The target is YbeY, a bacterial endoribonuclease involved in ribosomal RNA maturation. Its binding site here consists of an exposed strand edge flanked by helices and loops.

The target's sequence is: MAVEIRDQQRLVKTDMKRLRKDTEYLLRLLGIHNTEVSILLTNDKKIKDLNRMYRHKNTTTDVLSFPMDKPSDHTEHGEQTLLGDIVINVHMAKRLGSERGWDGHAIMRQLLIHGLLHLAGYDHEKNSYQRRKMYAKENQLLNALSQLD

The starting design is a 63-residue minibinder: MSEKEEFAAFLAEMKRESERTGRPATREWRGYTVILYSVYAGDERDYYYKVYDSEGNEVEFPQ

Nothing here comes from an experiment; all structures and effects on binding are computed predictions.

Binder G22 lies in a loop, with no lasting target contact. Does G22N damage the interface? No, predicted binding holds about level. The asparagine rests against target G121 and hydrogen-bonds to its backbone, but this brings no clear gain, and the starting design stays.

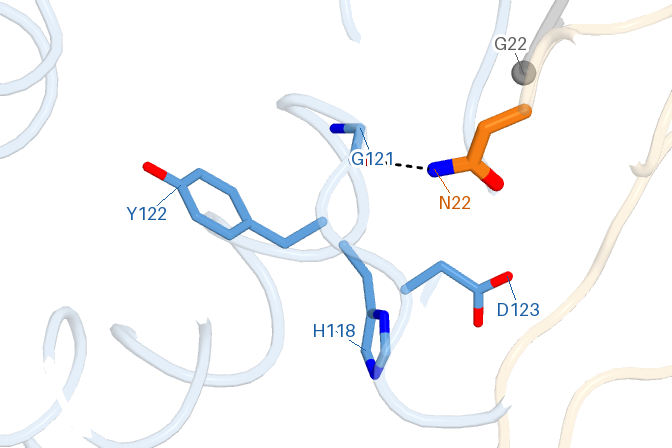
G22N near target H118, G121 and Y122, with the old side chain gray, the new one orange and target residues blue. Here and below, any dashes link polar atoms that lie close in one sampled model; a bond that most other predictions lack is treated as absent in the text.

On the binder's second strand, Y37 touches target M68, A41 touches target R55, and Y40 pairs backbones with target S65 while lying against P67 and H118. Would Y37M, Y40S and A41M together change binding? Yes, it is predicted to be far weaker. The binder cannot be placed reliably. Losing the Y40 ring may contribute, but the three effects cannot be separated.

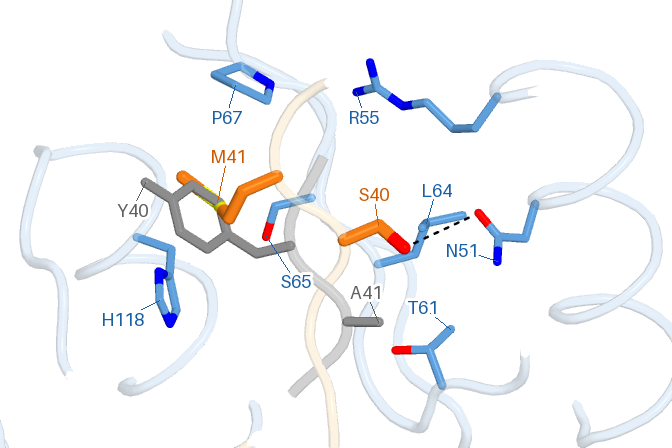
Y40S and A41M with target R55, S65, P67 and H118.

Binder E19, in the first helix, grazes target K126; Y40 lies against target P67 and H118; and D46, on the third strand, forms a salt bridge with target R55. Should the combination E19D, Y40R and D46Q be avoided? Yes, predicted binding drops sharply. No dependable bound arrangement emerges, perhaps because an aromatic contact and a charge pair disappear together.

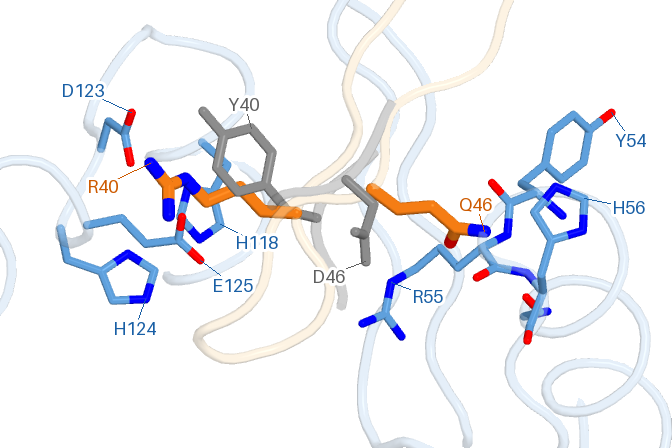
Y40R and D46Q, laid onto the earlier design's pose, with target R55, H118 and H124.

D46F alone replaces the aspartate paired with target R55. Which binds more strongly, this variant or the best design so far? The best design so far, by a wide predicted margin. The variant finds no convincing placement, plausibly because phenylalanine cannot balance the arginine's positive charge.

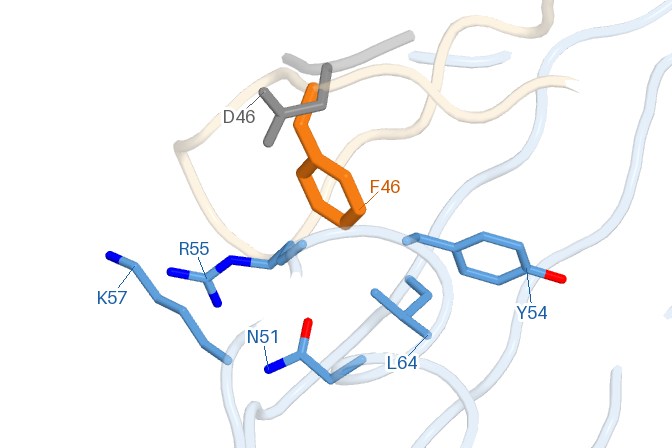
D46F beside target Y54, R55 and K57.

Would D46Y, which puts a hydroxyl-bearing ring in place of that same partner of target R55, count as affinity maturation? No, computed affinity erodes badly. Tyrosine still leans on R55, and binder V39 reaches target L64, but the salt bridge is gone. Packing seems a poor substitute for charge here.

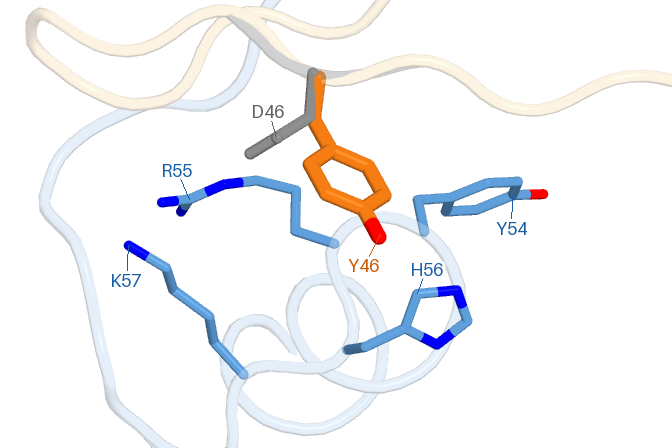
D46Y beside target Y54, R55 and H56.

Binder Y37 rests on target M68. Does trimming it with Y37A harm the interface? No, binding is expected to stay about the same. Alanine loses the contact, suggesting that this ring contributes little. The replacement is not kept.

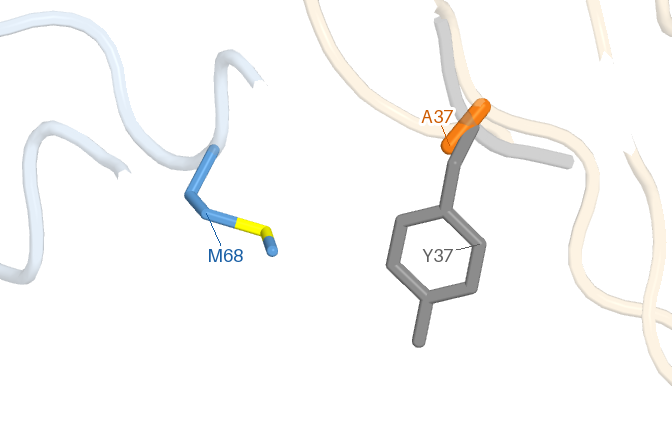
Y37A with target M68.

Binder F61, in a loop near the chain's end, has no regular contact with the target. Would F61L make the binder bind any differently? No, predicted binding is essentially unchanged. Leucine also stays clear of the target, which may explain this, although binder R23 loses its hydrogen bond to the backbone of target L119.

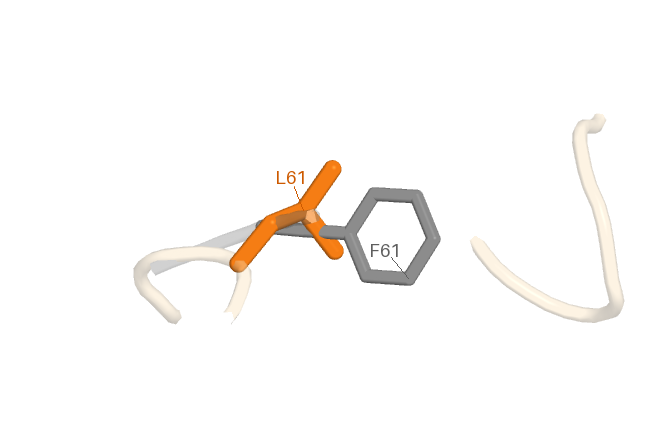
F61L, with no target residue close enough to draw.

On the third strand, binder Y48 nestles against target Y54 and F66. Should Y48F be avoided? Not necessarily; it is predicted to be neutral. Phenylalanine keeps both contacts, so the hydroxyl appears dispensable. The starting design remains the best design so far.

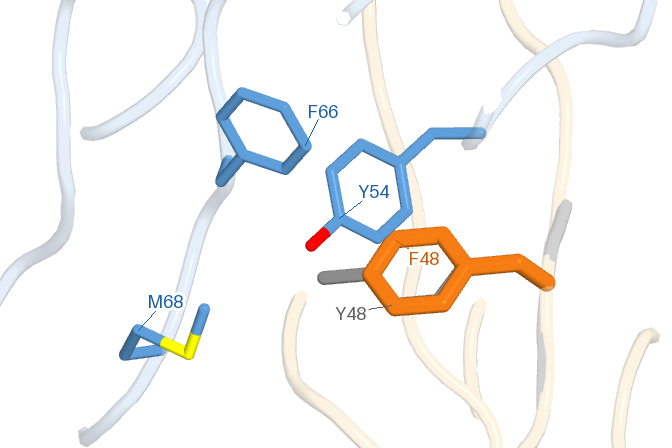
Y48F with target Y54, F66 and M68.

Binder E19 only brushes target K126, while loop residues G22 and E60 have no lasting partners. Which binds more strongly, a variant with E19F, G22N and E60T or the best design so far? The variant is predicted to be stronger, and all three replacements carry forward. F19 lies against target E125, and N22 fits against target P67, G121 and H124 while hydrogen-bonding to the backbone of H118. T60 stays out of contact. Target H124 trades its bonds with binder D43 for bonds with binder R20 and R45. Since G22N alone is neutral, the gain probably needs at least one of its companions.

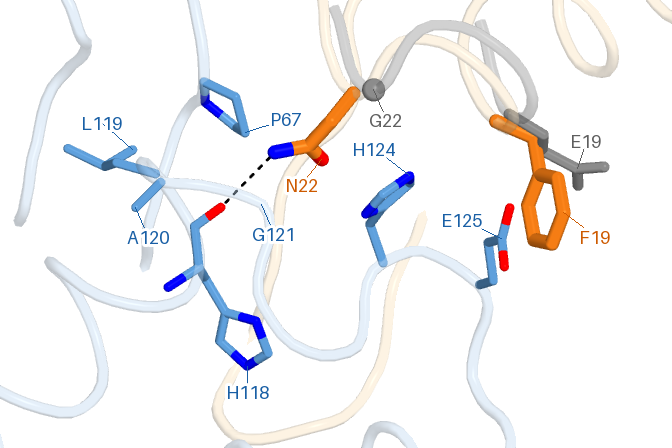
G22N and E19F with target P67, H118, G121, H124 and E125.

Along the binder's third strand, D46 pairs with target R55, Y47 skims target Y54, and Y48 meets target Y54 and F66. Would D46E, Y47N and Y48M together mature affinity? No, predicted affinity falls steeply. E46 forms salt bridges with target R55 and K57, N47 has no steady partner, and M48 touches target Y54, R55 and H56 but leaves F66. Binder F19, R20 and N22 also lose contacts, suggesting a shift that an extra charge pair cannot repay.

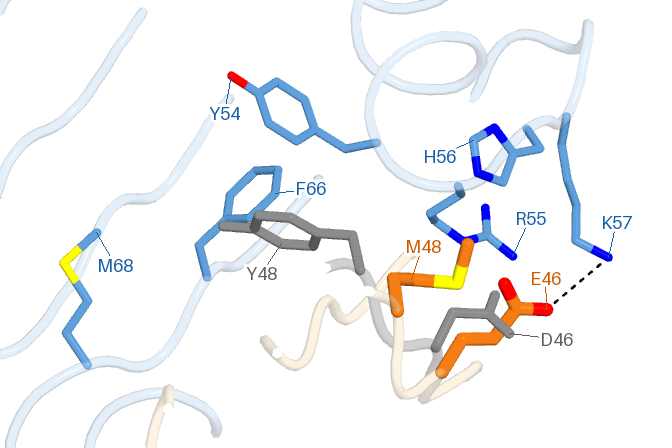
Y48M and D46E with target Y54, R55, K57 and F66.

Binder Y47 hardly reaches target Y54. Does enlarging it with Y47W damage the interface? Yes, modelled binding suffers greatly. Tryptophan makes no lasting target contact. Binder Y37 and Y48 gain bonds to target Y54 and R55, while binder R20 and N22 lose bonds to target H124 and H118. The added bulk may act indirectly, changing how the binder sits.

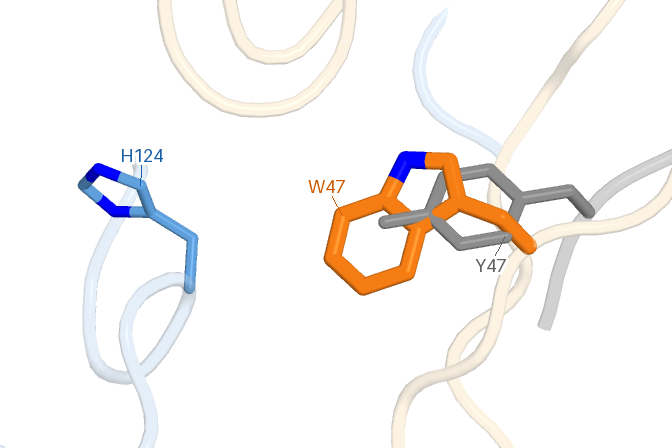
Y47W with target H124.

Binder Y37 touches target M68, Y40 covers target S65, P67 and H118, and Y48 meets target Y54 and F66. Would Y37F, Y40L and Y48W together alter binding? Yes, it is predicted to weaken. The new side chains keep most of those partners, but binder G42 loses its backbone hydrogen bonds to target V63 and H114. The altered shapes may unseat that loop, though no single replacement can be blamed.

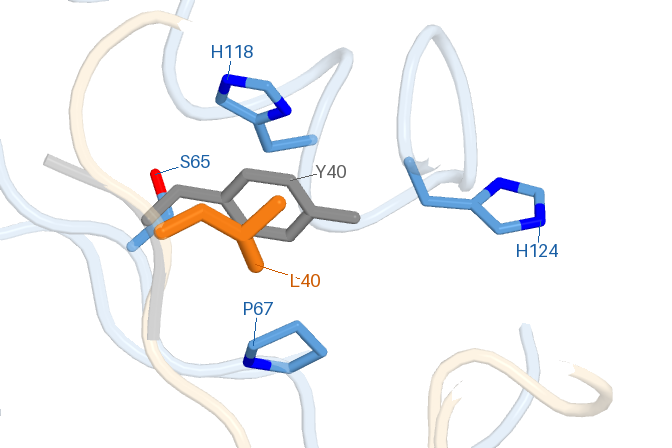
Y40L with target S65, P67, H118 and H124.

Should Y47S, which removes the binder ring that skims target Y54, be avoided? No, it boosts predicted binding and joins the best design so far. Serine also scarcely touches Y54. Binder R45 gains contact with target K126, while binder F19 leaves target E125 and binder R23 loses a bond to target D69. These contacts do not clearly explain the gain, though a small side chain may let the strand settle better.

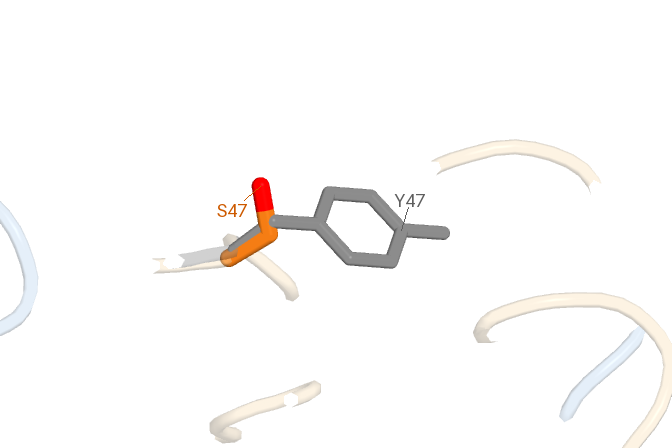
Y47S, with no target residue near enough to show.

Binder S38, on the second strand, lightly touches target S65, F66 and P67. Which binds more strongly, S38A or the best design so far? The best design so far is predicted to be much stronger. Alanine presses on P67, and despite some new contacts elsewhere, binder R20 and N22 lose their bonds to target H124 and H118. The serine may help position the neighbouring loop.

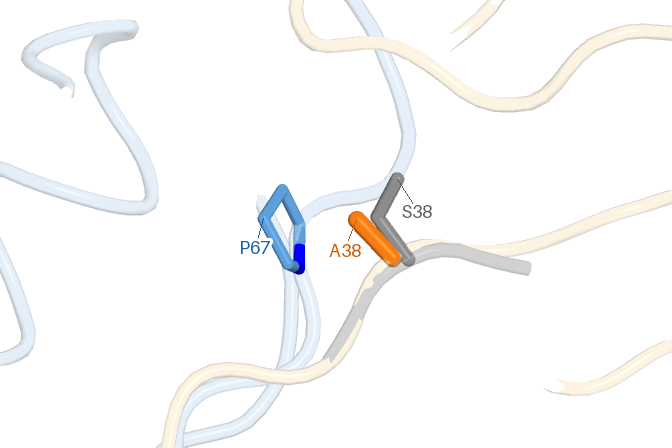
S38A with target P67.

Binder S38 grazes the target strand, Y40 lies on that strand and on target H118, and D46 pairs with target R55. Would S38I, Y40T and D46E together be affinity-maturing? No, computed affinity is far lower. I38 meets target P67, while T40 keeps its backbone pairing but leaves P67. E46 touches R55 without a salt bridge, and binder G42 unpairs from target V63. Any of these losses could contribute.

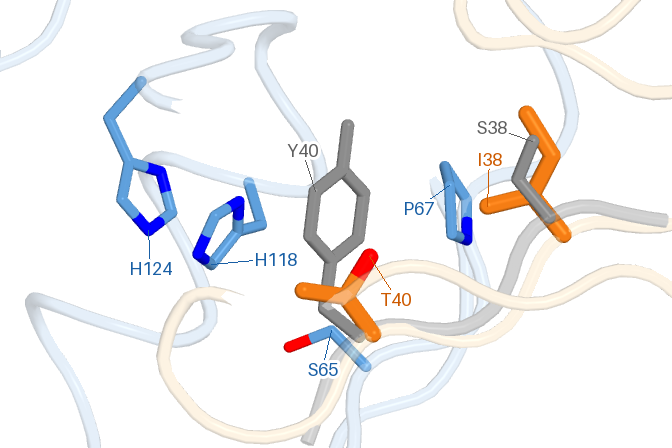
Y40T and S38I with target S65, P67 and H118.

The backbone of binder R20 bonds to target H124, S38 brushes the target strand, and V39 sits against target R55 and F66. Do R20N, S38E and V39A together hurt the interface? Yes, binding is expected to suffer severely. N20 bonds to target K126 instead, while E38 and A39 keep the old neighbours. Binder N22 loses its packing against target P67, G121 and H124, a possible cause that cannot be traced to one replacement.

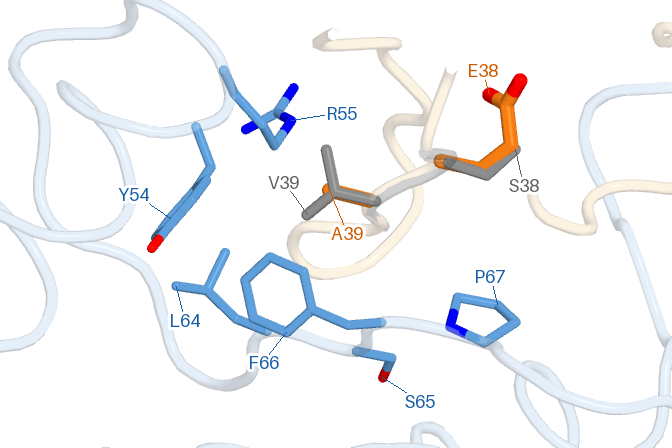
V39A and S38E with target R55, S65, F66 and P67.

Binder Y40 lies across target S65, P67 and H118. Would Y40R on its own make any difference to binding? Yes, predicted binding is far weaker. Arginine keeps the backbone pairing with S65 and adds hydrogen bonds to H118 and the backbone of target Y122, but gives up P67. The new polar bonds apparently cannot replace a ring's fit against proline.

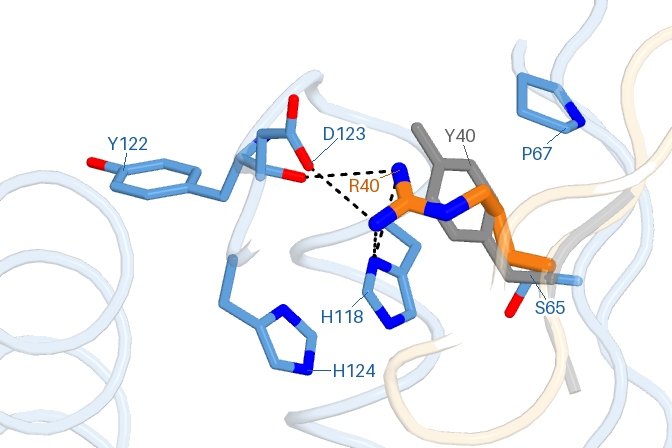
Y40R with target S65, P67, H118 and Y122.

The best design overall carries E19F, G22N, Y47S and E60T. It is predicted to bind far better than the start, with a confidently modelled interface.

Its sequence is: MSEKEEFAAFLAEMKRESFRTNRPATREWRGYTVILYSVYAGDERDSYYKVYDSEGNEVTFPQ

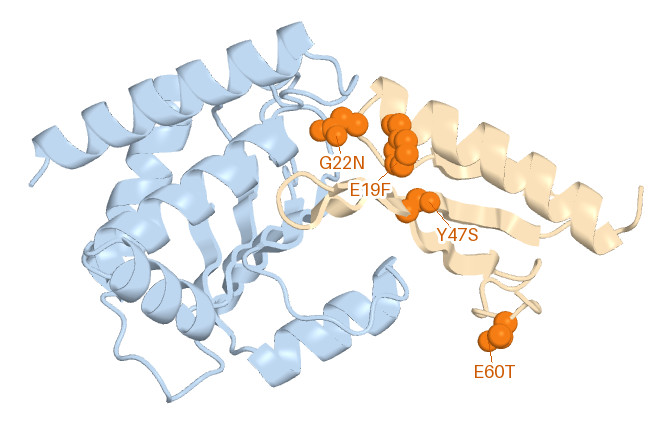
The final complex, with the target pale blue, the binder pale orange and side chains that differ from the start as orange spheres.

The predictions favor a binder that pairs with the target's strand edge, through the backbones of binder Y40 and G42 to target S65 and V63, while the G42–D43 loop bonds to target H114 and H118. They favor tyrosine at binder position 40 against target P67, and aspartate at 46 facing target R55, which binder V39, A41 and E44 also engage. At 48, either tyrosine or phenylalanine suits target Y54 and F66.

Around this core, the predictions favor serine at binder positions 38 and 47, and asparagine at 22 in the company of F19 and T60. Positions 37 and 61 tolerate the smaller residues tried alone. The replacements to avoid are uncharged rings at 46, arginine at 40, alanine at 38 and tryptophan at 47. The last two show that even a residue that hardly touches the target can strongly affect predicted binding.